# Side-chain substitutions in a minibinder designed against flavin reductase

An aspartate on a loop of the target, flavin reductase from Actinomycetes, gave this site an unusual feature: a charged residue with the binder's valine and leucine resting against it. The binder was a 63-residue miniprotein with three helices. Every structure and every verdict on binding here came from computation, not from experiment.

Target sequence: MSDLRSIMRHFATGVCIVTTYTEQPDGRRHDAVTVNSFTSMSLDPPLVSVCLRADSRFLADMLHSGVCAVSILAAGGEQLARSLARTRDARDTAVQDLPARPGGLTGALVLDAAGWVECKVRDHVTVGDHVLVISEVLAAGSDDDRDPLIFLRGGFHTLEG

Starting binder: SDPYERYGQTQKQRGDDGPDPAVTREQIADTKRQLANPDLSKNDREYLETQLRVLQKKLKALQ

Co-folded model of the target and the binder:
């Protein structure tokens, strides 16, 4: 019997980095994770969503801070995507060295990407063992000349192959 | 973080936070502290209850 994971391998997606931070006594601690669950939900108001595991420390931080940013990776971002898909301890160095800037409205890190949004968390809905986080877009930008990074069948691809 | 989207190369890779049981126990304790708040919204309570359930399953598997 095919499991859901094996079925979903056939569903091509973009690749995104979601960022947030918490305020700690020694300053702001940023975190960043690779997701492919980024979805446009509404244009008016402008809402987006990401779906994250309920036990994720990133999720806990995002719901606590109430802000995030999402960067849509362009072709060439494969290594960054791999680095930020790892467990929290394994990705810590990659997050500290992330080539990014704090977004002007949220402070959440915005990467050099094909497109990006800064968001305020609006609501969340628990779905099985995941949480769907719904956020309002506060700012957005894009580089229309860049092709997106594609994830399909467990691998990264580009529009040129 | 998505169960259908593998972190890195394979469909079998687990993307959960590390295998250290002490970290999982700390997460469980923190989740329980948050659940003690009587003013939680319905959505926050449901999230925290689910987080606790998933963390408890994870801890059991690590031991």
């Amino acid at each position: 019997m095919s499991d859901l994971r094996s079925i979903m391998r056939h569903f091509a997606t973009g690749v995104c980095i979601v960022t947030t931070y918490t305020e700690q006594p020694d300053g702001r601690r940023h975190d960043a994770v690779t997701v492919n669950s980024f979805t446009s939900m509404s244009l008016d108001p402008p809402l987006v969503s990401v779906c994250l595991r309920a036990d994720s420390r990133f999720l806990a931080d995002m719901l606590h801070s109430g802000v995030c940013a999402v960067s849509i990776l362009a072709a060439g971002g494969e290594q960054l995507a791999r680095s930020l898909a790892r467990t929290r301890d394994a990705r810590d160095t990659a997050v500290q060295d992330l080539p990014a800037r704090p977004g002007g409205l949220t402070g959440a890190l915005v990467l050099d990407a094909a497109g990006w949004v800064e968001c305020k968390v609006r609501d969340h809905v628990t779905v099985g063992d995941h949480v769907l986080v719904i956020s309002e877009v506060l700012a957005a930008g894009s580089d229309d000349d860049r092709d997106p990074l594609i994830f399909l069948r467990g691998g990264f691809h580009t529009l040129e192959g | 973080s998505d169960p259908y989207e593998r972190y890195g190369q394979t469909q079998k890779q687990r993307g959960d936070d590390g295998p250290d049981p002490a970290v999982t126990r700390e997460q469980i304790a923190d989740t329980k502290r948050q659940l003690a708040n009587p003013d939680l919204s319905k959505n926050d309570r449901e999230y925290l209850e689910t987080q606790l359930r998933v963390l408890q399953k994870k801890l059991k598997a690590l031991q």

At the start, the binder's third helix made most of the contacts, reaching from target Asp123 and His124 to that aspartate, Asp55. Each variant carried one or two substitutions in the binder and was compared with the reference, meaning the best design up to that point.

## 1. Val54→Asn

Val54→Asn scored below the reference, which was the starting design. Binder Val54, on the third helix, had rested against target Asp55, and with asparagine the complex could not be modelled reliably. Asparagine is similar in size but polar and a poor helix former, so either property may have mattered.

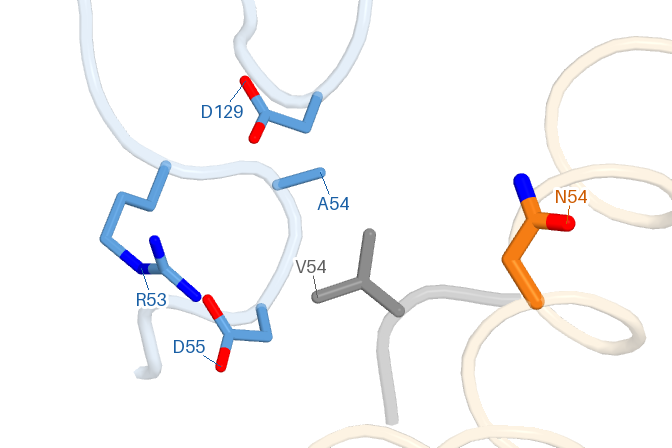
Val54→Asn near target Ala54, Asp55 and Asp129, with the old side chain gray, the new one orange and target residues blue. In every panel, a dashed line is a polar contact in that particular model; only those that persist from model to model count as bonds in the text.

## 2. Glu5→Asp + Tyr47→Ala

Glu5→Asp + Tyr47→Ala was predicted to impair binding severely. Binder Tyr47 had covered a hydrophobic patch of target Leu59, Leu63 and Val131 while its backbone hydrogen-bonded to target Thr126. Binder Glu5 had no lasting partner. No dependable binding mode emerged, probably because a methyl group cannot replace the ring, although the two substitutions were not separated.

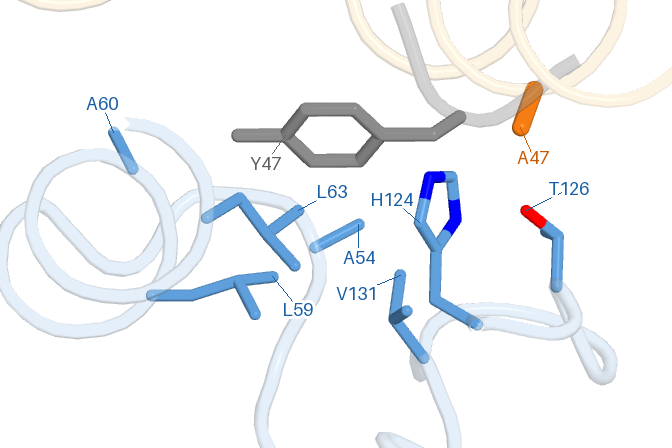
Tyr47→Ala overlaid on the reference pose, beside target Leu59, Leu63 and Val131.

## 3. Gln27→His + Tyr47→Lys

With Gln27→His + Tyr47→Lys, the modelled interaction got much weaker. Gln27, on the binder's second helix, had leaned on target Arg57, and the variant's placement was too uncertain to assign new contacts. Lysine offers more length than alanine but would bring a charge to the hydrophobic patch. The missing ring was again a likely cause, though the histidine may have contributed.

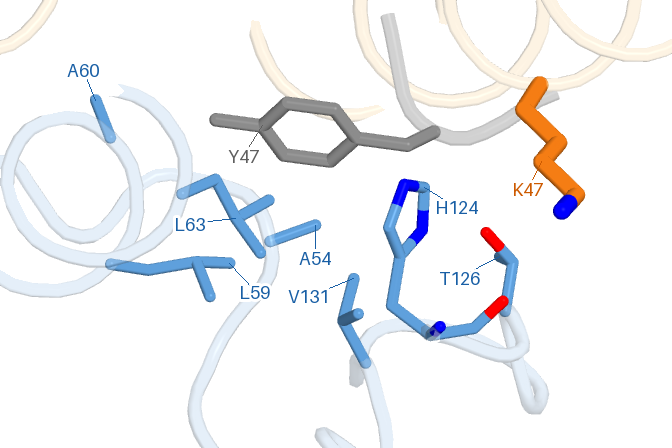
Tyr47→Lys overlaid on the reference pose, with target Leu59, Leu63, Thr126 and Val131.

## 4. Val54→Ala + Leu55→Met

Val54→Ala + Leu55→Met scored far below the reference. Both original side chains had lain against target Asp55, and their replacements left the binder without a clear position. Shortening one and making the other more flexible may have spoiled a close fit to the target loop, even though both stayed nonpolar.

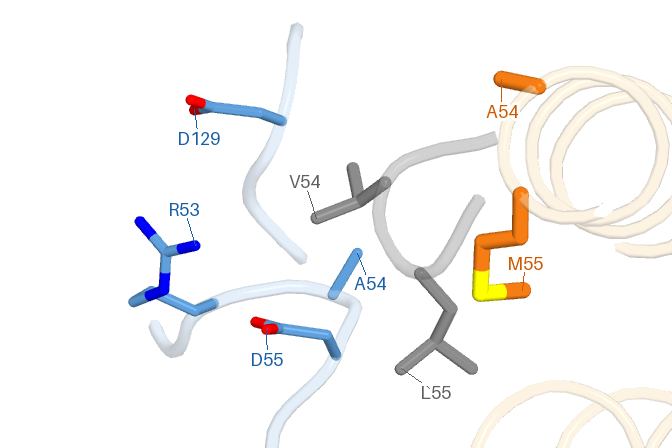
Val54→Ala + Leu55→Met superimposed on the reference pose around target Asp55.

## 5. Gln51→Val

Gln51→Val was predicted to impair binding. Binder Gln51 had sat against target Ala54 and hydrogen-bonded to its backbone, whereas the variant gave no trustworthy complex. Valine is shorter and its side chain cannot form hydrogen bonds, which suggested that this position needed reach and a polar tip.

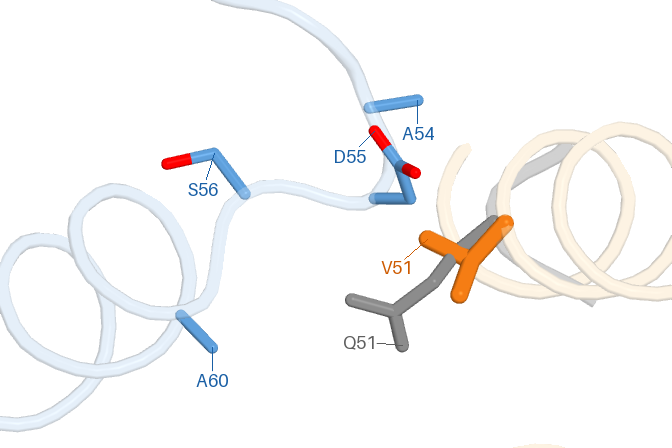
Gln51→Val beside target Ala54, Asp55, Ser56 and Ala60.

## 6. Thr50→Ile + Arg53→Lys

The modelled interaction weakened with Thr50→Ile + Arg53→Lys. Binder Thr50 had fitted against target Ala54 and Thr126, while binder Arg53 only grazed target Gly128. The variant could not be placed with confidence. The larger isoleucine may have crowded its neighbours, but an effect of the lysine could not be excluded.

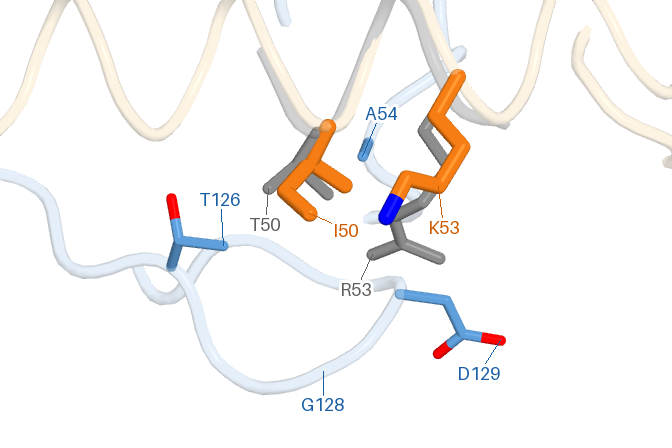
Thr50→Ile + Arg53→Lys with target Ala54, Thr126, Gly128 and Asp129.

## 7. Tyr4→Ile + Gln11→Asp

Tyr4→Ile + Gln11→Asp scored about level with the reference and was not kept. Binder Tyr4 had lacked a steady partner, but Ile4 met target Phe151 and Phe156 in a shifted pose. Meanwhile, binder position 11 lost its faint touch on target Arg5, and binder Tyr7 left target Ala85. The gains and losses may have cancelled.

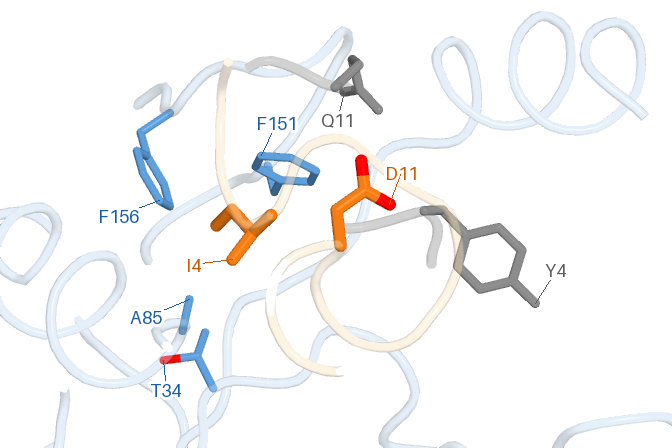
Tyr4→Ile + Gln11→Asp near target Phe151 and Phe156, with the old binder overlaid on the new pose.

## 8. Asn43→Tyr

Asn43→Tyr was predicted to impair binding greatly. Binder Asn43 had hydrogen-bonded to target Asp123 and the backbone of His124, both on a strand. No convincing arrangement was found with tyrosine, whose bulky ring presumably could not reproduce the close-range bonds of a small amide.

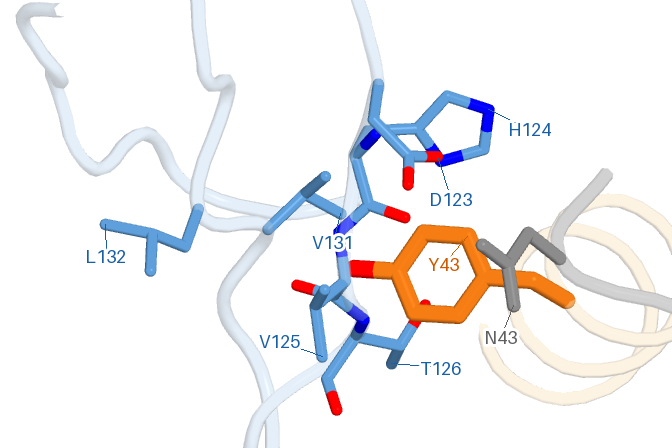
Asn43→Tyr laid over the reference pose, next to target Asp123 and His124.

## 9. Asp2→Ser

Asp2→Ser left predicted binding essentially unchanged, so the starting design remained the reference. Binder Asp2 had only brushed target His130, whereas serine hydrogen-bonded to target Asn36 as the pose moved. A new hydrogen bond often just replaces one to water, which might explain the lack of benefit.

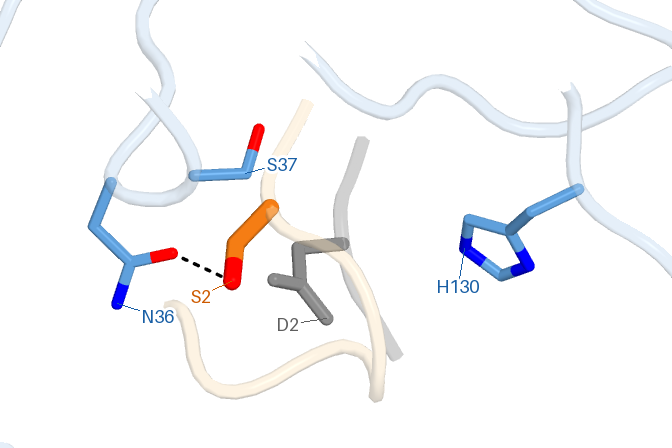
Asp2→Ser with target Asn36, Ser37 and His130.

## 10. Gln51→Arg

Gln51→Arg was predicted to improve binding and became the new reference. Glutamine had engaged only target Ala54. In an adjusted pose, arginine hydrogen-bonded to the backbone of target Ala54, Asp55 and Ser56 and lay against Ala54 and Asp55.

Arginine's long chain ends in a broad group of hydrogen-bond donors, well suited to a loop's backbone carbonyls. Read alongside the valine result, this pointed to reach and donor capacity as the useful properties.

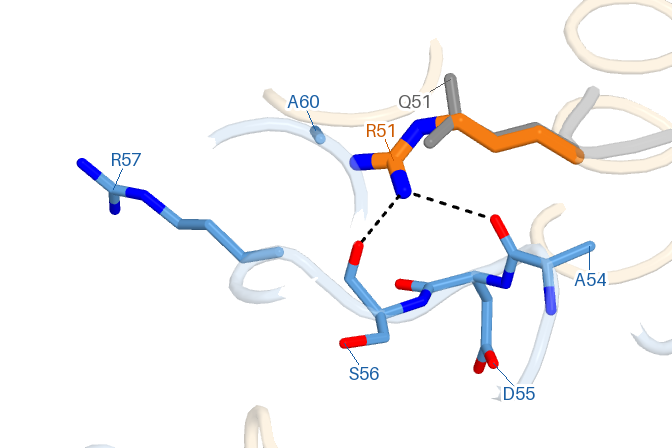
Gln51→Arg beside target Ala54, Asp55, Ser56 and Arg57.

## 11. Tyr4→Phe + Arg14→Phe

Tyr4→Phe + Arg14→Phe scored far above the reference, and both were carried forward with Arg51. Binder Tyr4 and Arg14 had made only glancing contact with target Arg5 and Thr87, respectively. After the pose shifted, binder Phe4 nestled against target Thr34, Arg82, Ala85, Phe151 and Phe156. Phe14, in a binder loop, met target Thr34, Asn36, Ala85 and Phe151, and its backbone hydrogen-bonded to that of Thr34.

Elsewhere, binder Asp2 gained a salt bridge to target Arg82, and binder Gln9 reached target Phe151 and the backbone of Phe11, while binder Thr50 left target Ala54. The nonpolar rings appeared to cover a shared, partly aromatic surface, but neither could be credited alone.

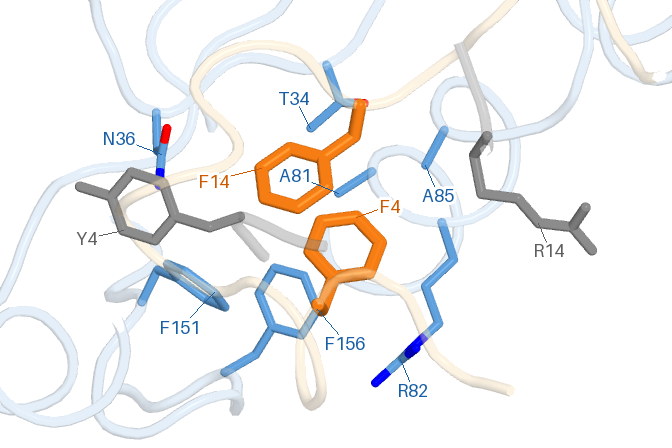
Tyr4→Phe + Arg14→Phe with target Thr34, Ala85, Phe151 and Phe156, the old binder overlaid on the new pose.

## 12. Gln13→Val

Gln13→Val made the modelled interaction much weaker. In the new reference, binder Gln13 lay along target Leu52 and Arg53 and hydrogen-bonded to Ser56 and the Arg53 backbone. The variant had no well-defined pose. A short, branched side chain without an amide probably deprived the binder loop of an anchor.

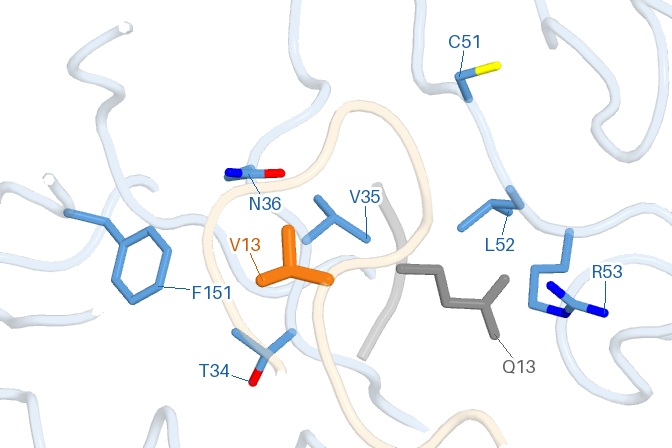
Gln13→Val among target Asn36, Cys51, Leu52 and Arg53.

## 13. Lys58→Arg

Lys58→Arg scored far below the reference. Binder Lys58 had scarcely reached target Asp55, and arginine preserved the positive charge, yet no reliable complex resulted. The contacts did not explain this loss.

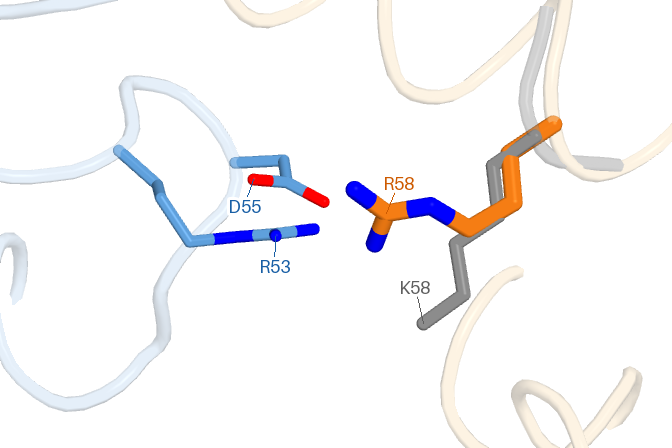
Lys58→Arg superimposed on the reference pose near target Arg53 and Asp55.

## 14. Asp17→Lys

Asp17→Lys was predicted to impair binding sharply. Binder Asp17 had rested on target Arg57 and hydrogen-bonded to its backbone, while lysine found no stable partner. Placing a positive charge near an arginine plausibly pushed the binder loop away.

As the pose shifted, binder Asp2 and Phe4 lost target Arg82, and binder Gln9 lost target Met8. Binder Glu5 gained packing and a salt bridge with target Arg5, and binder Thr50 regained target Ala54, but these evidently did not compensate.

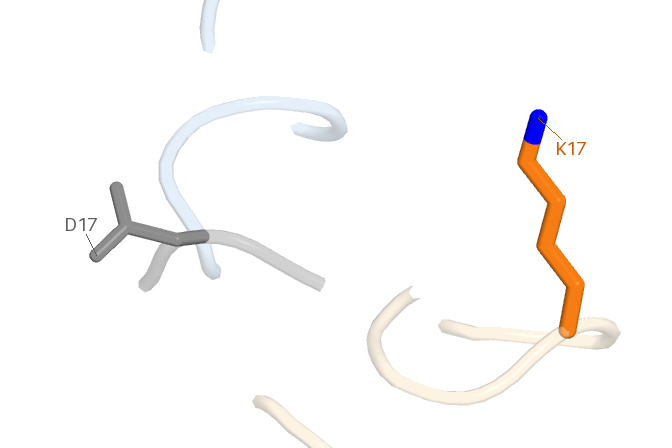
Asp17→Lys with the old binder overlaid on the new pose and no target residue near enough to draw.

## 15. Thr10→Ile + Tyr47→Trp

With Thr10→Ile + Tyr47→Trp, the modelled interaction became far weaker. Binder Thr10 had contacted target Leu4 and Met8, and binder Tyr47 had still occupied its hydrophobic patch. The variant's contacts could not be determined. Tryptophan may have been too large where alanine was too small and lysine too polar, although position 47 was never changed alone.

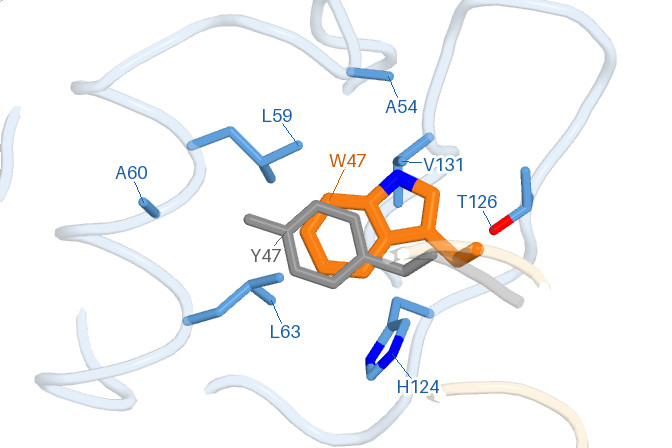
Tyr47→Trp laid over the reference pose, beside target Leu59, Leu63 and Val131.

## 16. Phe4→Thr + Phe14→Thr

Phe4→Thr + Phe14→Thr scored below the reference, so the phenylalanines stayed. Binder Thr4 made no consistent contact, while Thr14 touched target Ala85 and hydrogen-bonded to the backbone of target Leu84. Neither reached target Thr34 or Phe151 as the rings had.

The binder also lost Asp2's salt bridge to target Arg82, Gln9's bond to target Phe11 and Thr10's contact with target Leu4. This suggested that the rings together helped position their neighbours.

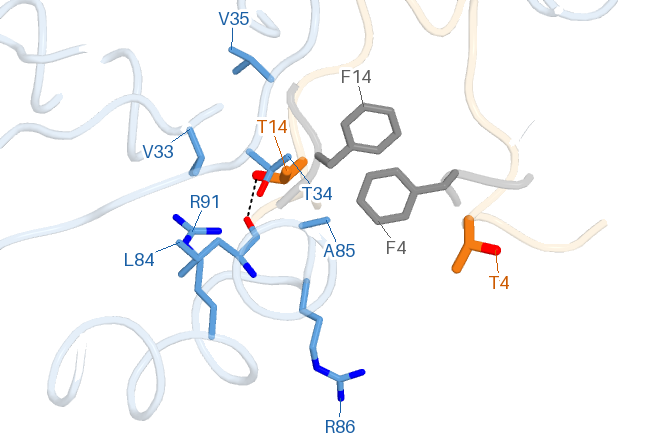
Phe4→Thr + Phe14→Thr with target Thr34, Leu84 and Ala85.

## The best design and what the predictions favored

The best design was variant 11, which carried Tyr4→Phe + Arg14→Phe + Gln51→Arg relative to the start. It scored far above the starting binder, and its interface was predicted with confidence.

Final binder: SDPFERYGQTQKQFGDDGPDPAVTREQIADTKRQLANPDLSKNDREYLETRLRVLQKKLKALQ

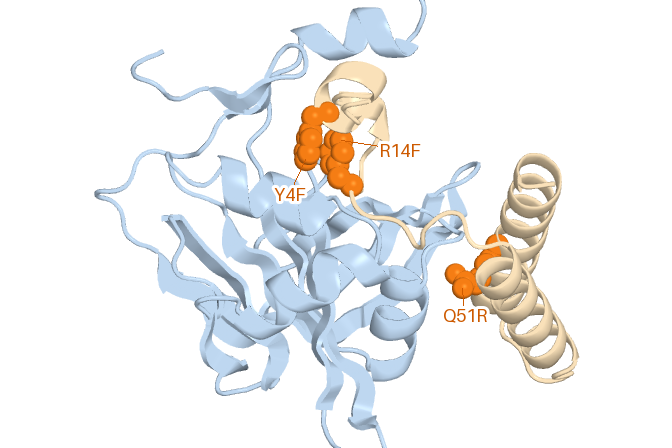
The final complex, with the target pale blue, the binder pale orange and side chains that differ from the start as orange spheres.

On the binder's third helix, the predictions favored a long hydrogen-bond donor, Arg51, facing the backbone of target Ala54 to Ser56, and a small amide, Asn43, beside target Asp123 and His124. They also favored retaining Val54 against target Asp55. Paired substitutions gave less direct support for binder Thr50, Leu55 and Tyr47, whose ring covered target Leu59, Leu63 and Val131.

In the binder's first helix and following loop, they favored phenylalanines at positions 4 and 14 together, around target Thr34, Ala85 and Phe151. That loop also did best with polar anchors: Gln13 toward target Arg53 and Ser56, and acidic Asp17 toward target Arg57.

The binder changes to avoid, by these predictions, were valine in place of the hydrogen-bonding side chains at 13 or 51, a bulky ring at 43, a positive charge at 17, small polar residues at both 4 and 14, and probably replacement of Tyr47. Even Lys58→Arg scored poorly, so a conservative substitution at the edge of the interface still needed checking.